# Shaping a minibinder for a DUF4143 protein

The starting design is a 94-residue minibinder modelled against a bacterial DUF4143 domain-containing protein.

Target: MGHGILKALQPHLKPGASWEDFCLAQILSICGNRDAYFWGTHSGAELDLLLSHNGRRLGVEFKFTDRPATTKSMRVVQQDLMLDHLYVVHPGEHTFALDTAITAVTLQQLTAILLATN

Starting binder: MKIIAHPNGTLELIFDDGRRVTIKFEQTGRRPVLLFPATHLEEGREFNAELRAVASSDEELRRRLRKAIEIFRRAGKSDLTDAQADRVIEALVN

Predicted structure:
């Protein structure tokens, strides 16, 4: 029964959802899925991916926009999960700092970072 | 649905259709958190959306979660201790 609901929703797939699935699959192929998690709260704070990689707690958020910005939710995520760094993966072309320990990255740059420390 | 607490600090949700989801419980930060496996991201998002729809305030959500856990415990569908249940509720209400 649950599979039927997911199939019914697939014809209306948002462009961001397909890209997000691709990004997630690429990251998990490098880091493994054993220590990879999603987190969310009743108040609406969410983190798409929490990783333990090379002794660091890393957060990954997928934003289908070429102009990502910090949000209140990101600050909650950093504190509640005690992240060492938060990466905001976007489909644009540039990597840049959003705030202390929050970086907007391309998928290619994030995978390079993860492989270099693997 | 059935809830089983494992010795390693994880919880296992067993749905009536036999699906199993293992949730990690952590207490390393300011408050406890429940972590869903990344391979079940959409299920985790759906779960959070339902929590937001169930109650309009943190106090009401706590009340409903306590009641649900007690009903599950009486039916033999949860083995959470009182302390574990309180931490699960706090992690979900946040």
């Amino acid at each position: 029964m649950g599979h039927g609901i997911l199939k019914a929703l697939q014809p209306h797939l948002k462009p961001g959802a397909s890209w997000e699935d691709f990004c997630l699959a690429q990251i998990l192929s490098i880091c493994g899925n054993r220590d990879a998690y999603f987190w969310g709260t009743h108040s609406g704070a969410e983190l798409d991916l929490l990783l333990s990689h090379n002794g660091r707690r890393l957060g990954v958020e997928f934003k289908f926009t070429d102009r990502p910005a910090t949000t209140k939710s990101m600050r909650v995520v950093q504190q509640d999960l005690m992240l060492d760094h938060l990466y905001v993966v976007h489909p644009g072309e540039h990597t840049f700092a959003l705030d202390t320990a929050i970086t907007a990255v391309t998928l290619q740059q994030l995978t390079a970072i993860l492989l270099a420390t693997n | 649905m059935k809830i089983i607490a494992h010795p390693n600090g994880t919880l296992e949700l067993i749905f009536d259709d036999g699906r199993r989801v293992t949730i990690k419980f952590e207490q390393t930060g300011r408050r406890p958190v429940l972590l869903f496996p990344a391979t079940h991201l959409e299920e985790g998002r759906e779960f959070n959306a339902e929590l937001r729809a169930v109650a309009s305030s943190d106090e009401e959500l706590r009340r409903r979660l306590r009641k649900a856990i007690e009903i599950f415990r009486r039916a033999g569908k949860s083995d959470l201790t009182d302390a574990q249940a309180d931490r699960v509720i706090e992690a979900l209400v946040n």

The binder's fourth strand and following loop run along the target's A36–W39 strand, sharing backbone hydrogen bonds. Its first helix lies over target F38 and G40, while its second helix and C-terminus approach the target's T41–S43 stretch.

All structures and binding effects here are computational predictions, with no experimental measurements behind them. Each step mutates the baseline, the best binder so far.

## Step 1

What follows from N48G/L92M, in the first and third helices?

The pair is predicted to be strongly damaging, and no reliable pose emerges. Binder N48 rested against target G40, while L92 only grazed target H42. Glycine removes that side chain and may loosen the helix, though methionine could share the blame.

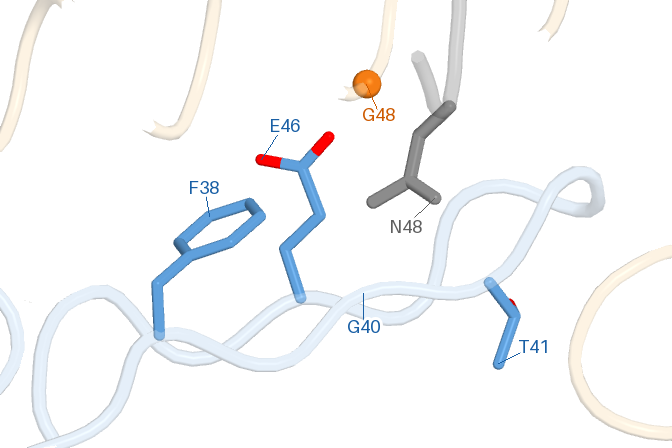
N48G near target F38, G40, T41 and E46, with the old side chain gray, the new one orange and the target blue. In every panel, a dashed line is a polar contact in that particular model; a bond that most other predictions lack is treated as absent in the text.

## Step 2

How does P37E/L92Y fare?

It is predicted to be damaging, with the binder's placement uncertain. Binder P37, in the fourth strand, only brushed target A36–F38, and L92 was similarly peripheral. Such faint contacts explain little; proline may instead help shape the strand.

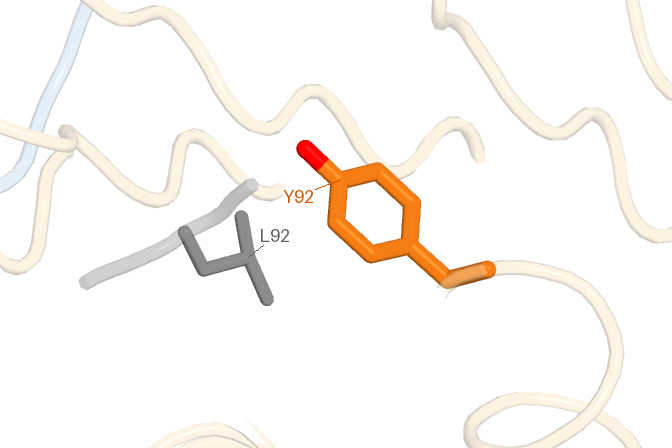
L92Y, overlaid on the baseline pose.

## Step 3

What do the conservative mutations L35I/D58N do?

They are predicted to be highly damaging, leaving no dependable pose. Binder L35 nestled against target Y37, W39 and L50, and D58, in the second helix, hydrogen-bonded to target H42. Altered branching, lost charge or both could be responsible.

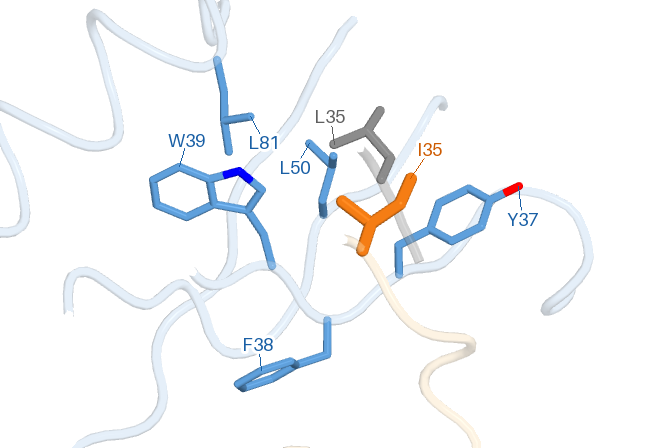
L35I near target Y37, W39 and L50.

## Step 4

What happens with F36D/L61T?

A severely damaging effect is predicted, without a trustworthy pose. Binder F36 met target F38 through both packing and a backbone hydrogen bond, while L61, in the second helix, leaned on target H42. Smaller, polar replacements probably cover these rings poorly.

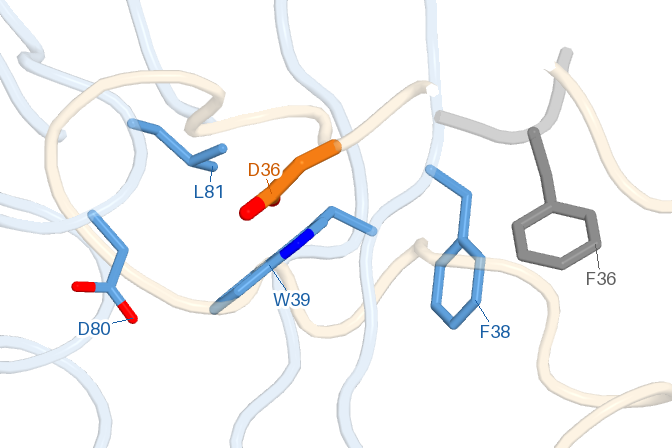
F36D, overlaid on the baseline pose, near target F38 and W39.

## Step 5

What is the effect of V33I/L41K?

The pair is predicted to be strongly advantageous and becomes the baseline. Binder I33 keeps valine's contacts with target W39 and L81. In the first helix, K41 touches target F38 as leucine did and adds a salt bridge to target D48. Lysine plausibly suits both neighbors, having a hydrocarbon stem and a charged tip. Binder N48 also gains a hydrogen bond to target G40, while R45 loses its salt bridge to target E20.

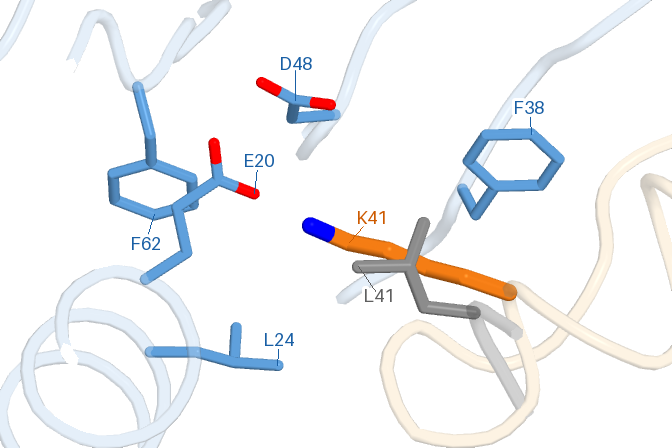
L41K near target E20, F38 and D48.

## Step 6

How does the C-terminal end respond to L92I/N94Q?

These mutations are predicted to be advantageous and are kept. Binder residues 92 and 93 give up backbone hydrogen bonds to target H42. However, where N94 only skimmed the target, Q94 lies against target T41 and makes backbone hydrogen bonds to target H42 and S43. The reseated tail may explain the gain.

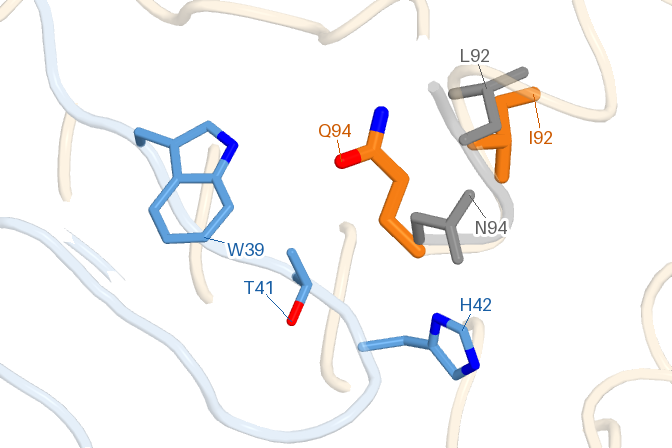
L92I/N94Q near target W39, T41 and H42.

## Step 7

Where does F36M/N48K lead?

The prediction is strongly damaging. Binder M36 retains the contacts with target F38, but K48 hardly reaches the target, whereas N48 hydrogen-bonded to the backbone of target G40 and H42. Lysine probably cannot reproduce the short amide's geometry.

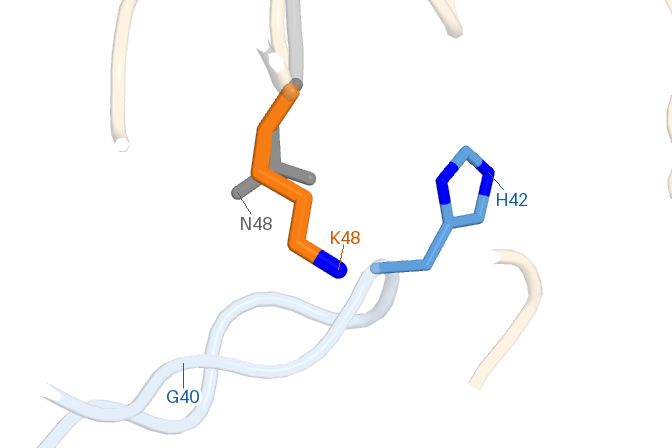
N48K near target G40 and H42, with the old binder overlaid on the new pose.

## Step 8

What comes of F25R/A85I, in the third strand and third helix?

This combination is predicted to be advantageous and carries forward. Neither position touches the target consistently, before or after, so the contacts do not explain the gain.

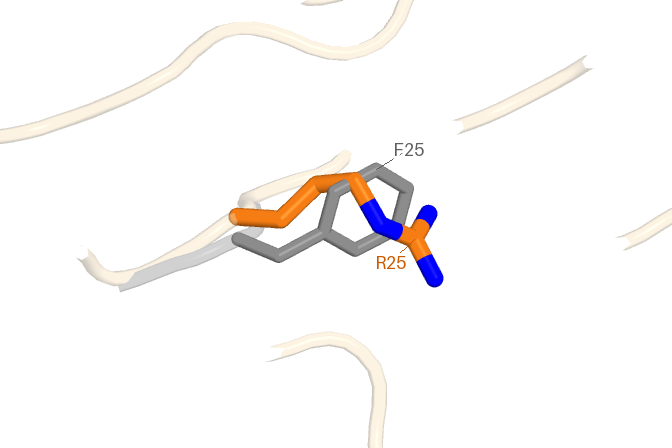
F25R on the binder.

## Step 9

How does A38I/D58Q turn out?

It is predicted to be severely damaging, with no convincing pose. The binder's loop residue A38 sat against target A36 and Y37, sharing a backbone hydrogen bond with the former. Isoleucine may crowd that pairing, while glutamine, like asparagine earlier, removes D58's charge beside target H42.

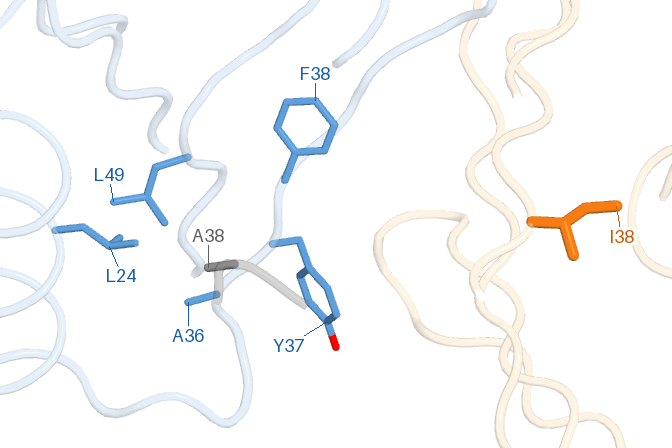
A38I, overlaid on the baseline pose, near target A36, Y37 and F38.

## Step 10

What does E26Y/F36T do to the binder's strands?

Its predicted effect is highly damaging. Binder T36 still contacts target F38, though with less surface to offer. Y26 exchanges a salt bridge with target R57 for a hydrogen bond and packing, and binder T28 loses target R57, L81 and M82. Disruption of this patch may contribute.

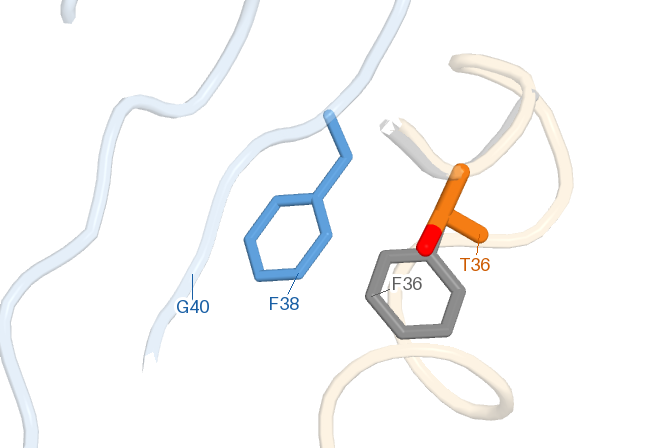
F36T near target F38 and G40.

## Step 11

What follows from K24F/T28Y, both in the third strand?

They are predicted to be damaging. Binder F24 rests on target Y37 as lysine did. Y28 touches target L50, R57 and L81 but loses threonine's hydrogen bond to R57 and contact with target M82. Binder E26's salt bridge also disappears, suggesting that bulk here disturbs the polar network.

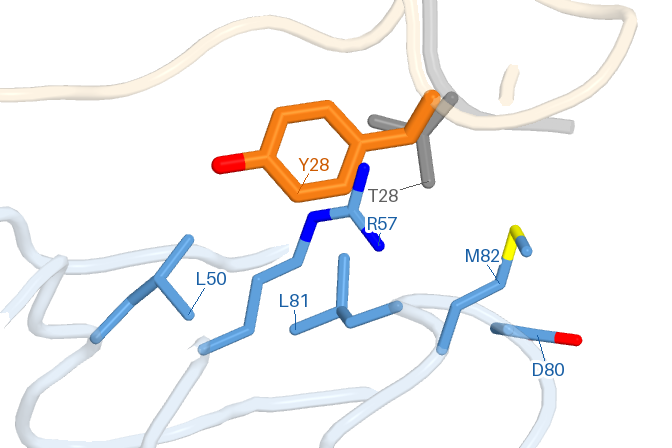
T28Y near target L50, R57, L81 and M82.

## Step 12

How does E26I/P37E/V93A fare?

The trio is predicted to be strongly damaging and yields no reliable pose. It removes binder E26's charge beside target R57, replaces the lightly contacting P37, and trims V93, which lay against target H42. Their shares cannot be separated.

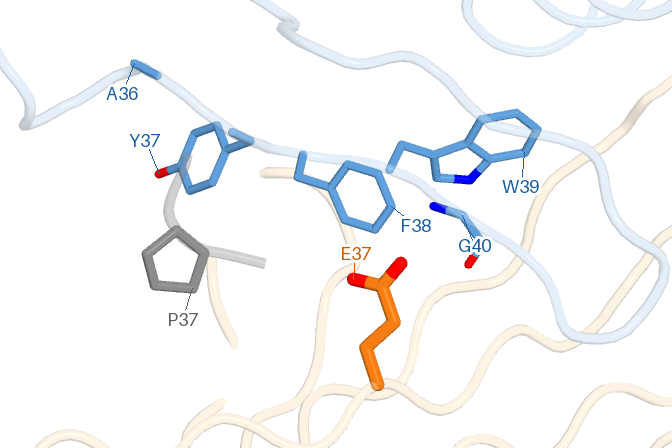
P37E, overlaid on the baseline pose, near target A36, Y37 and F38.

## Step 13

What happens with I23V/F36Y/G44A?

This set is predicted to be advantageous and forms the new baseline. Binder position 23 still has no steady target contact, and Y36 preserves phenylalanine's interactions. In the first helix, A44 now packs against target F38, which glycine only grazed. Its methyl group may fill a gap and steady the helix.

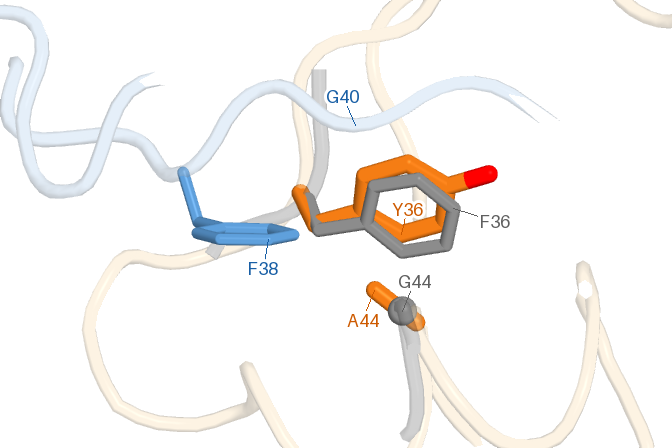
F36Y/G44A near target F38 and G40.

## Step 14

What is the effect of P32S/Y36F?

It is predicted to be tolerated, with essentially no change, so the baseline stays. Binder position 32 makes no lasting contact either way. F36 keeps the backbone bond to target F38 but not the packing. Binder R31 gains a salt bridge to target D80 while Q94 loses hydrogen bonds, perhaps an even trade. Tyrosine's hydroxyl appears dispensable.

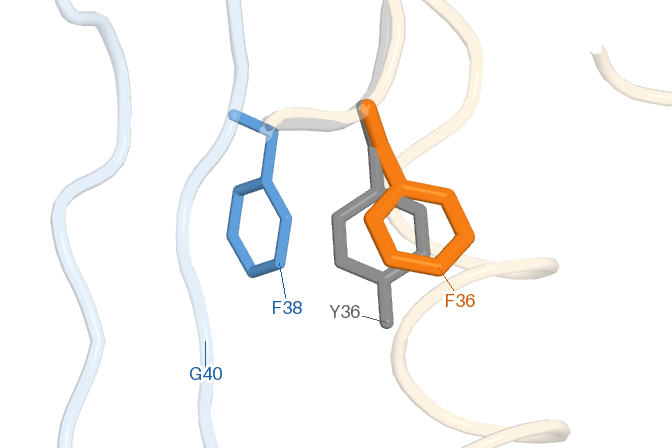
Y36F near target F38 and G40.

## Step 15

What do the reversions Y36F/K41L/Q94N do?

Together they are predicted to be severely damaging. Binder F36 and L41 still touch target F38, but L41 loses target D48, and N94 loses the hydrogen bonds to target H42 and S43. Since Y36F was tolerated alongside P32S, the other two mutations are the likelier causes.

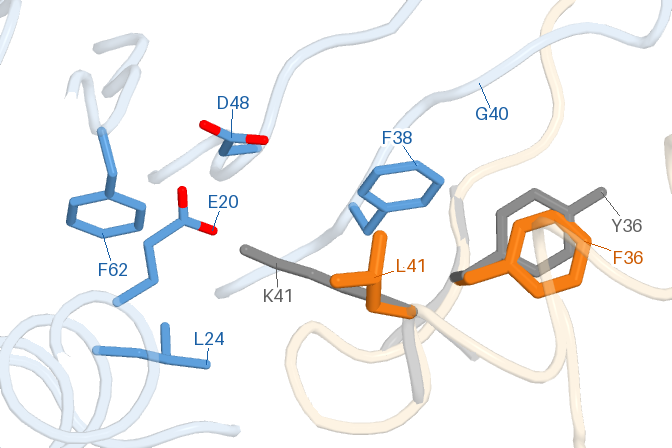
Y36F/K41L near target F38, G40 and D48.

## Step 16

How does the first helix respond to N48L/L51F?

A strongly damaging effect is predicted. Binder L48 packs against target G40 and T41, but its side chain cannot make asparagine's hydrogen bonds. F51 loses leucine's contact with target H42. Added hydrophobic bulk seems a poor substitute for a close polar fit.

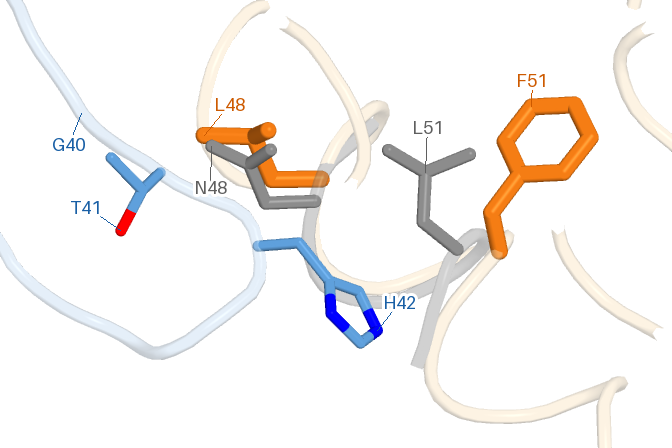
N48L/L51F near target G40, T41 and H42.

## What this target wants

The best design comes from step 13 and carries I23V/F25R/V33I/L41K/G44A/A85I/L92I/N94Q/F36Y. It is predicted to be far better than the start, with a confidently modelled interface.

Final binder: MKIIAHPNGTLELIFDDGRRVTVKREQTGRRPILLYPATHKEEAREFNAELRAVASSDEELRRRLRKAIEIFRRAGKSDLTDAQIDRVIEAIVQ

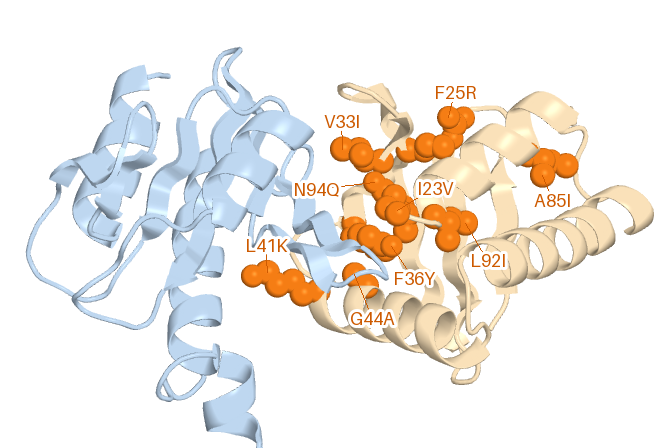
The final complex, with the target pale blue, the binder pale orange and the mutated side chains as orange spheres.

Because mutations always came in groups, single-position preferences are inferences. The predictions favor backbone pairing with target A36 and F38, through a small binder residue at 38 and an aromatic one at 36. Hydrophobic binder I33 and L35 cover target W39, and A44 fits against target F38.

Around this core, they favor binder K41 beside target D48, and an acidic E26 with a small, polar T28 beside target R57. At the target's G40–S43 stretch, they favor the amides of binder N48 and Q94, with D58 hydrogen-bonding to target H42 and L51, L61 and V93 surrounding it.

In the binder, the predictions argue against replacing N48 or P37, neutralizing E26 or D58, losing the ring at 36, or adding bulk at 28, 38 or 51.